A nanobody against the putative mRNA interferase YoeB

The starting design was a nanobody of 118 residues that lay against a largely helical face of YoeB, a putative mRNA interferase from Bacteroidota, with its CDR2 loop making most of the contact. All structures and binding outcomes described here came from a predictive model, and none was measured. Residues are numbered sequentially along each chain, without an antibody numbering scheme.

The target, possibly one domain of the protein: MGKYSVELVGTSKEDLQKIHKSGNKAIIKKIEALFLELSEHPQTGTGKPERLKNLPDMWSRRLDKKNRLLYTISEDLVVVYVVSLQGHYDDK

The starting nanobody: QVQLVESGGGLVQAGGSLRLSCVVSGSISGIFSMGWYRQAPGKQRELVAAIYPLGITLYVDSVKGRFTISKDNAKKTVYLQMNSLKPEDTADYFCNLLDSPNSLEDVWGQGTQVTVSS

This is the structural model for those sequences.
């Protein structure tokens, strides 16, 4: 059992519905693994955890070449907020 | 191989409740994500609710606040509590793994029919 609870906020639920509708099971499996990692060690792990340059409290994990999981970490509440599971994300 | 047996469907008046059960058997790890799907006549099967590890749940907008998905890992059983049922909830309901391998052959059970009369 991980230290942090993990909550879906922002557009993340809608994004996840779209992923299910697309039938991309590899991304779904990656999301399952990331939820467990975020609960245990939200700043390290798979998918190249990085802070976004222009949103310093926002973190990113790669789901695949096109898709990212964006999240914030609340140490005060001991919660990881998954904000979006956006499609295409360029490094610009 | 994984096998799925749905039960708990039936005929109910609008505003009523039903509890669906899905027993999962076969070669499955202790951690698995499950979804409930439904298919009305002439329509595609669509996700209704999902449960991920850590109890993270997802619902489509049409059922939010009315349906609750839950899981009993010891019994390998997934439930769908359906409250405030509407005629548009009438469908065949199926459970399945969310993250089955990239096998082209998803395994589906026979489903359980829910009919909501107005």
């Amino acid at each position: 059992m991980g230290k942090y609870s993990v909550e879906l906020v922002g557009t993340s639920k809608e994004d996840l519905q779209k992923i299910h509708k697309s039938g991309n099971k590899a991304i779904i499996k990656k999301i399952e693994a990331l939820f467990l990692e975020l609960s245990e060690h939200p700043q390290t792990g798979t998918g190249k955890p990085e802070r976004l340059k222009n949103l310093p409290d926002m973190w990113s994990r790669r789901l695949d070449k096109k898709n990212r999981l964006l999240y914030t970490i609340s140490e005060d509440l001991v919660v990881v907020y998954v904000v979006s599971l956006q499609g295409h994300y360029d490094d610009k | 191989q994984v096998q799925l047996v749905e039960s708990g469907g039936g005929l109910v008046q609008a505003g009523g409740s039903l509890r669906l059960s899905c027993v999962v058997s076969g070669s499955i790890s202790g951690i698995f994500s499950m979804g409930w799907y439904r298919q009305a006549p002439g329509k595609q099967r669509e996700l209704v609710a999902a449960i991920y590890p850590l109890g993270i749940t997802l619902y489509v907008d049409s059922v939010k606040g009315r349906f609750t998905i839950s899981k009993d890992n010891a019994k390998k059983t997934v439930y769908l509590q359906m409250n405030s049922l509407k005629p548009e909830d009438t469908a065949d309901y199926f459970c399945n793994l969310l993250d089955s391998p990239n096998s082209l052959e998803d395994v589906w059970g026979q489903g359980t029919q829910v009919t909501v009369s107005s």

In CDR2, Y52 rested against the target's L16, E32 and F35 and hydrogen-bonded to its H20. The binder's P53 and L54 covered the target's L36, while L54 and I56 met F35, and I56 reached the strand residues V6 and L8. The binder's L58 lay along the target's K13, L16 and Q17, and the backbone of Y59 bonded to Q17.

Around this patch, framework L47 and CDR3's L98 leaned on the target's H20, and CDR1's S33 hydrogen-bonded to its E32. The binder's D99 sat against the target's K29 and E32, placing two negative charges close together. Each design that followed was made from the best one so far, called the parent, and compared with it.

The first design carried D99F in CDR3, and computed binding went down sharply. Phenylalanine removed the like charge beside the target's E32, but the model could no longer place the nanobody with confidence. A large, nonpolar ring may have been a poor match for the charged surface around K29 and E32. The starting design remained the parent.

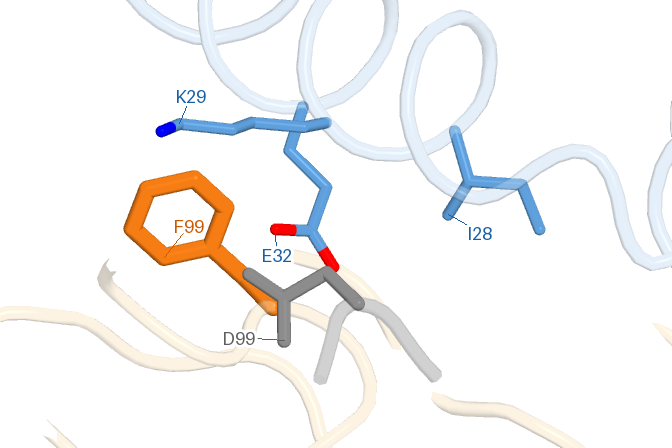
D99F near the target's I28, K29 and E32, with the old side chain in gray, the new one in orange and target residues in blue. In every panel, a dashed line is a polar contact in that particular model; some don't hold up in repeat predictions, and the text doesn't count them.

Next came G30N in CDR1 with P53S in CDR2, a pair predicted to improve binding. Position 30 made no lasting contact as either residue. At 53, proline had rested against the target's E32 and L36, whereas serine hydrogen-bonded to E32 through both backbone and side chain. Serine has an amide hydrogen and a hydroxyl that proline lacks, and both suit a carboxylate. That is a plausible source of the gain, although neither edit was tried alone. This design became the parent.

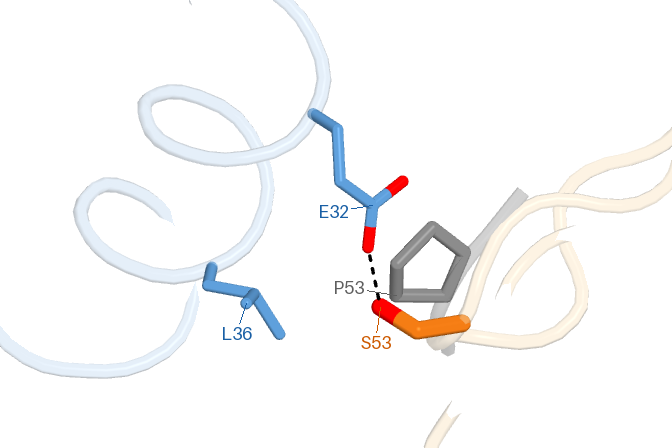
P53S beside the target's E32 and L36.

S100D, in CDR3, was predicted to diminish binding severely. The serine had only grazed the target's K25, and with aspartate no reliable binding arrangement emerged. A nearby lysine might seem to invite an acid, but this one also sat next to the binder's own D99, and the crowded negative charge may have unsettled the loop. The edit was dropped.

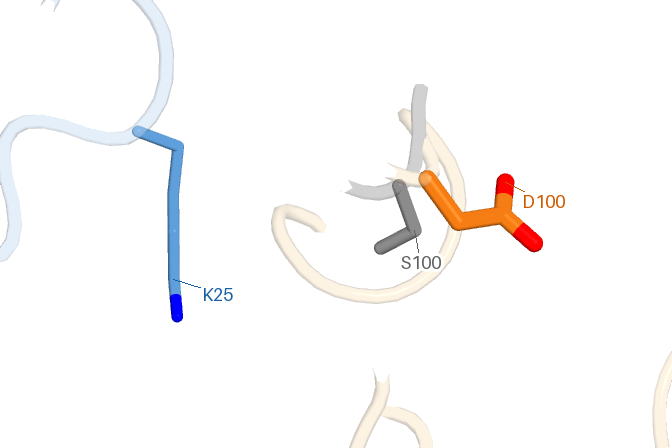
S100D with the target's K25.

With I31S in CDR1, computed binding went down. Neither isoleucine nor serine held a contact with the target in this setting, so the contacts did not explain the decline. The parent kept its isoleucine.

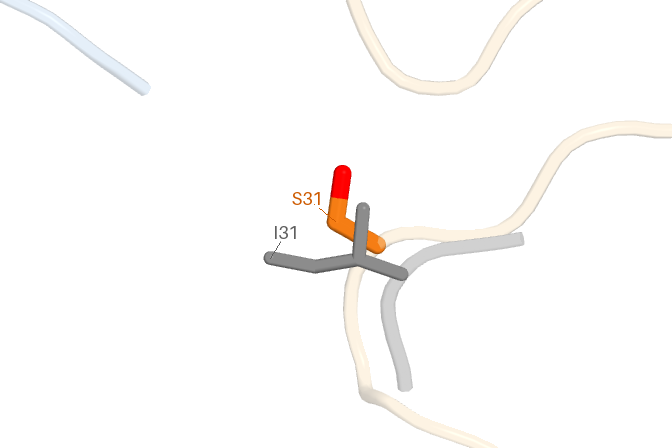
I31S, with no target residue near enough to draw.

The CDR3 edit N102D was predicted to destabilize the complex considerably. Position 102 made no persistent contact before or after, leaving the cause unclear. Since the two side chains are almost the same shape, one could suspect the extra negative charge in an already acidic loop. Asparagine stayed.

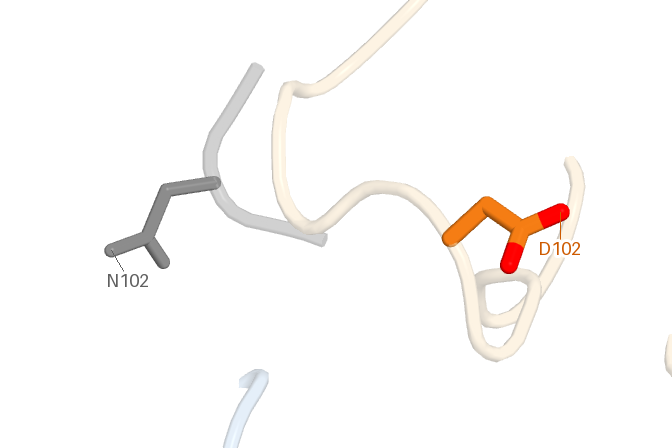
N102D, with the old binder laid onto the new pose and no target residue near enough to draw.

Another design combined I31S with E105S in CDR3, and it was predicted to impair binding. The binder's S31 again stayed clear of the target, while S105 brushed the target's K25, which the glutamate had not done. The result resembled that of I31S alone, so there was no sign that removing this acid made up the loss. Neither edit was kept.

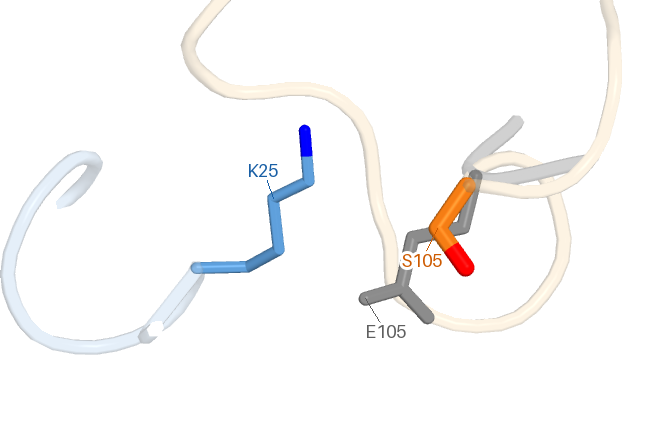
E105S near the target's K25.

When L54S and I56N in CDR2 were joined by L97F in CDR3, computed binding fell steeply. In the parent, L54 had covered the target's V6, F35, L36 and S39, I56 had covered V6, L8 and F35, and L97 had just reached K25. The variant had no dependable pose. Polar side chains probably served this greasy patch badly, though the phenylalanine could also have contributed. The parent was unchanged.

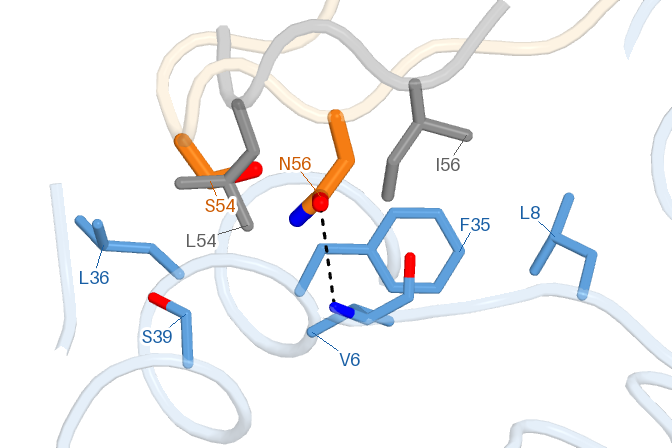
L54S and I56N over the target's V6, L8, F35, L36 and S39.

L54W, L58V and L98P together were predicted to weaken binding greatly. The binder's leucines had lain, respectively, on the patch around the target's F35, along its K13, L16 and Q17, and against its H20. Afterward the model could not settle on a complex. Tryptophan adds bulk, valine shortens the reach and proline restricts the backbone, and any of these might have spoiled the fit. All were discarded.

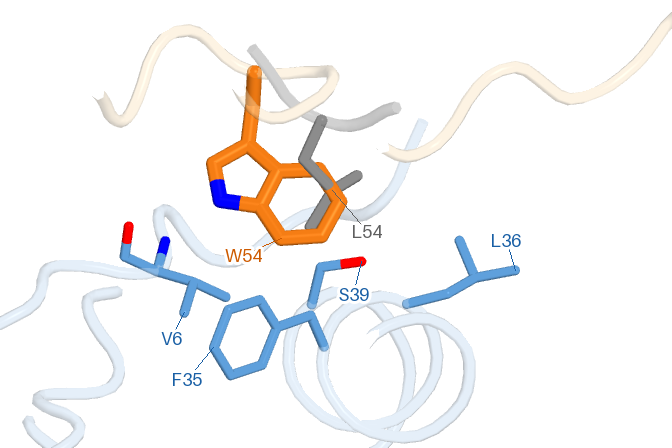
L54W beside the target's V6, F35, L36 and S39.

F32Y, in the binder's CDR1, sent computed binding far down. Neither ring made a stable contact with the target, so the interface offered no direct explanation. Perhaps the phenylalanine supported the loop from within, where an added hydroxyl was hard to accommodate. Phenylalanine was retained.

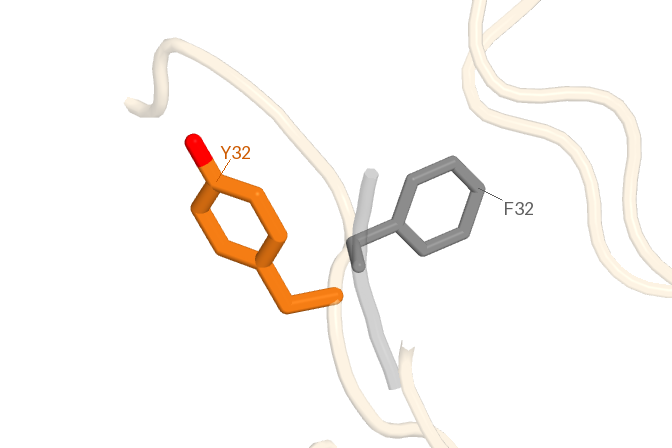
F32Y, with no target residue close enough to be shown.

The CDR2 pair L54F and L58G was predicted to destabilize the complex badly. The leucines had covered the target's F35 patch and the helix bearing its L16 and Q17, and without them the nanobody's placement became uncertain. Glycine leaves no side chain to bury, and a rigid ring may fit differently from leucine, but their effects could not be separated. Both leucines stayed.

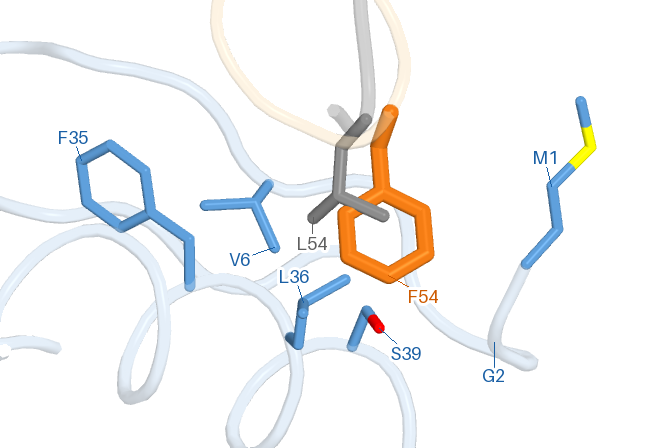
L54F, with the variant laid onto the earlier design's pose, near the target's M1, G2, V6, F35, L36 and S39.

D99K reversed a charge in CDR3 and was predicted to impair binding heavily. The aspartate had been lying against the target's K29, and the lysine variant yielded no trustworthy pose. Repulsion from K29 could have played a part. Since neutral phenylalanine had fared similarly, however, the simpler inference was that aspartate itself supplied something useful, whether charge or loop shape. D99 was left in place.

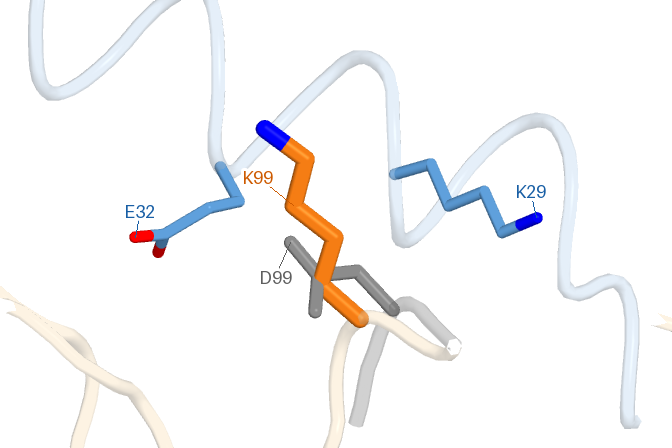
D99K with the target's K29 and E32.

S33V, in CDR1, was predicted to boost binding. In this parent the serine hardly reached the target's E32, whereas valine nestled against both I28 and E32. Its neighbors engaged too: the binder's I31 met the target's E32 and L36, and the backbone of its F32 hydrogen-bonded to E32. In exchange, the binder's L58, L98 and D99 lost touch with K13, H20 and K29, respectively. A branched, nonpolar side chain apparently seated CDR1 better against the helix, and this design became the parent.

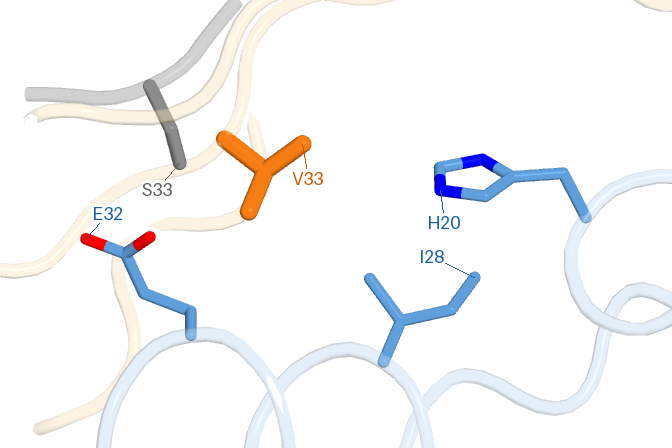
S33V among the target's H20, I28 and E32.

The combination of I56F in CDR2 and S100V in CDR3 was predicted to diminish binding markedly. F56 met the target's V6, L8 and F35, just as isoleucine had. V100 kept serine's contact with the target's K29, added one with E32 and made a backbone hydrogen bond to K29, as did the binder's N102. However, the backbone bond from the binder's F32 to E32 disappeared. The added bulk may have shifted CDR1 out of position, despite the new contacts. The pair was set aside.

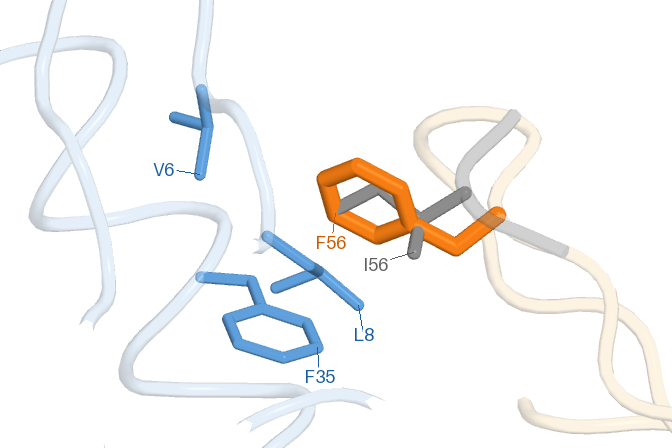
I56F against the target's V6, L8 and F35.

With V33A, computed binding dropped a long way. Alanine lost the target's I28 and only skimmed E32, and the contacts that the binder's I31 and F32 had gained alongside valine vanished. The binder's L54, L58 and L98 returned to the target's S39, K13 and H20, much as when serine had occupied position 33. Both small residues thus suggested that valine's extra bulk held CDR1 in its favored position. Valine stayed.

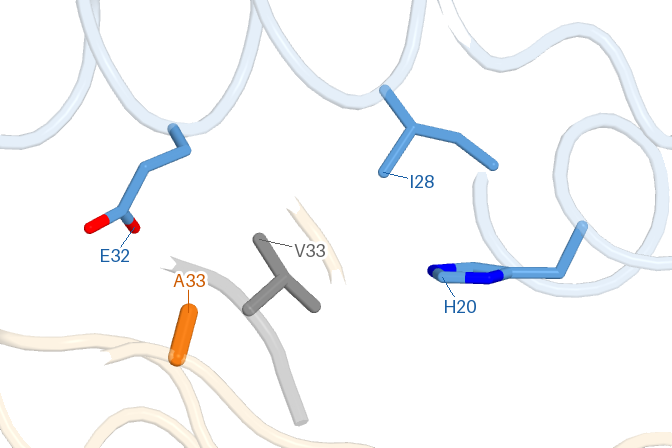
V33A among the target's H20, I28 and E32.

L58I in CDR2, made with L104Y in CDR3, left computed binding about level. Isoleucine still met the target's L16 and H20 but gave up Q17, and tyrosine, like the leucine before it, only skirted K25 and K29. The binder's Y52 picked up the target's I28, while its I31 lost L36. Position 58 seemed able to accept a similar aliphatic residue, but with no clear gain the parent stood.

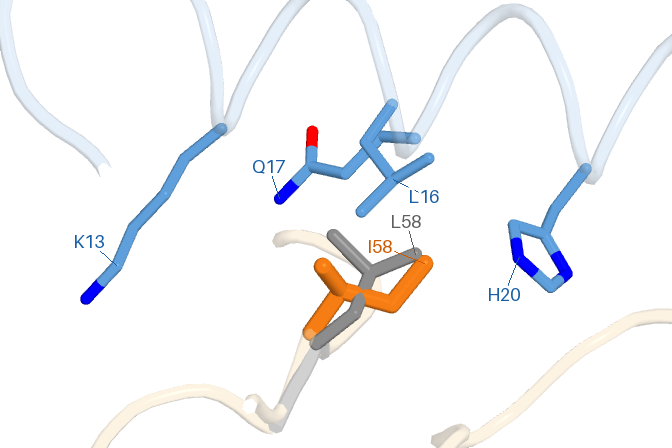
L58I along the target's K13, L16, Q17 and H20.

Y52L, L54Y and L58F, all in CDR2, were predicted to destabilize the complex profoundly. The binder's Y52 had spanned the target's L16, H20, E32 and F35 and hydrogen-bonded to H20, with L54 on V6, F35 and L36, and L58 on L16, Q17 and H20. No convincing pose survived. Leucine cannot make tyrosine's hydrogen bond, and the new rings may have crowded their sites, though no single edit could be blamed. None was carried forward.

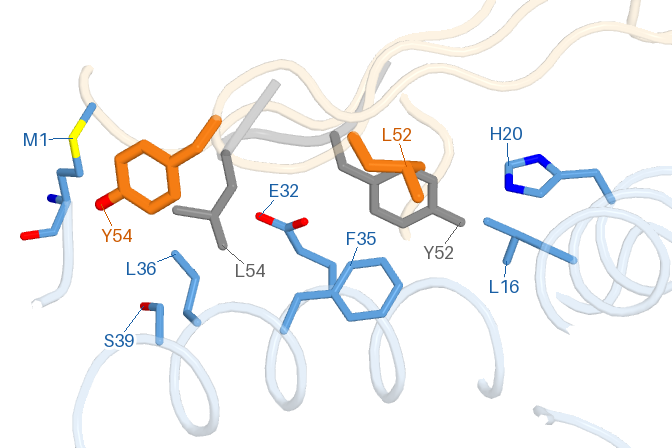
L54Y and Y52L, with the variant laid onto the earlier design's pose, near the target's M1, L16, H20, E32, F35, L36 and S39.

For V33I in CDR1 with I56A in CDR2, computed binding went down substantially. I33 preserved valine's contacts with the target's I28 and E32, but A56 no longer held V6, L8 or F35. The binder's F32 also lost its backbone bond to E32, and its L58 slipped off Q17. Uncovering the hydrophobic patch was a likely cost, although the larger residue at 33 may have shared in it. The parent remained.

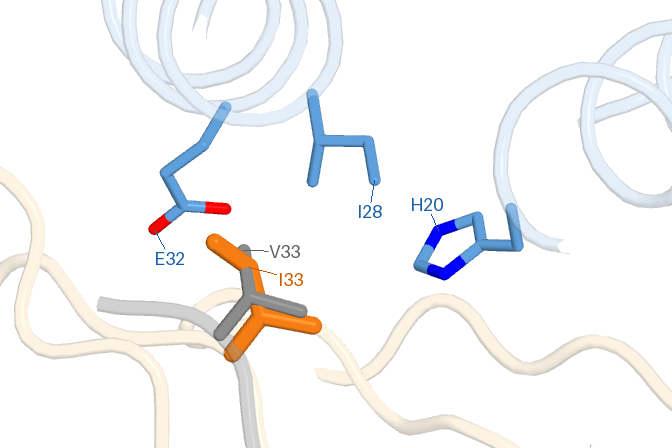
V33I among the target's H20, I28 and E32.

I31S in CDR1, together with S100A and S103P in CDR3, was predicted to stabilize the complex. The binder's S31 traded isoleucine's nonpolar contacts with the target's E32 and L36 for a hydrogen bond to E32. A100 rested on E32 as well as K29. P103 gave up serine's backbone bond to K29, but the binder's N102 formed one. I31S had lowered computed binding earlier, when position 31 lay away from the target, so S33V may have brought it within useful reach. The CDR3 edits could equally have supplied the gain, and all three were kept.

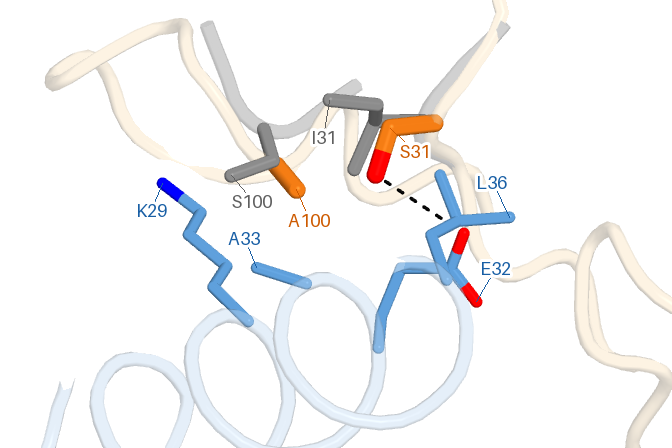
I31S and S100A near the target's K29, E32, A33 and L36.

That design was the best overall, with a confidently modelled interface and computed binding far above that of the start. It carried G30N, I31S, S33V, P53S, S100A and S103P. In its CDR3, L98 lay on the target's K25 and I28, the backbones of N102 and L104 bonded to K29, and D106 formed a salt bridge with K25.

The final nanobody: QVQLVESGGGLVQAGGSLRLSCVVSGSISNSFVMGWYRQAPGKQRELVAAIYSLGITLYVDSVKGRFTISKDNAKKTVYLQMNSLKPEDTADYFCNLLDAPNPLEDVWGQGTQVTVSS

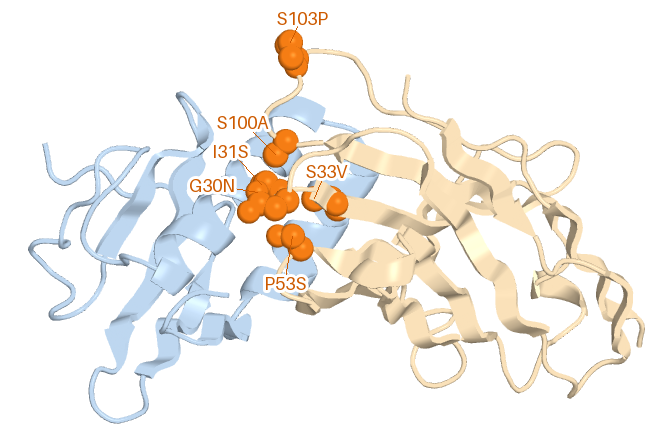
The whole final complex, with the target in pale blue, the binder in pale orange and side chains that differ from the start as orange spheres.

For this target, the predictions favored a hydrophobic CDR2 beside a set of hydrogen-bond donors. The binder's L54 and I56 covered the target's V6, L8, F35 and L36, a leucine or isoleucine at 58 covered L16 and H20, and Y52 bridged the helices while bonding to H20. The target's E32 was best met by serines at binder positions 31 and 53 and the backbone of F32, with valine at 33 against the target's I28. In CDR3, the favored design offered a small alanine at 100, backbone bonds to the target's K29 and an acid at 106 for K25.

The predictions argued against a small residue at binder position 33, tyrosine at 32, phenylalanine or lysine in place of D99, and new aspartates at 100 or 102, despite the target's lysines. They also disfavored designs that made 54, 56 or 58 much smaller or aromatic, or made 54 and 56 polar, though those edits always came in combination. Medium-sized aliphatic side chains were what the predictions favored at all three positions.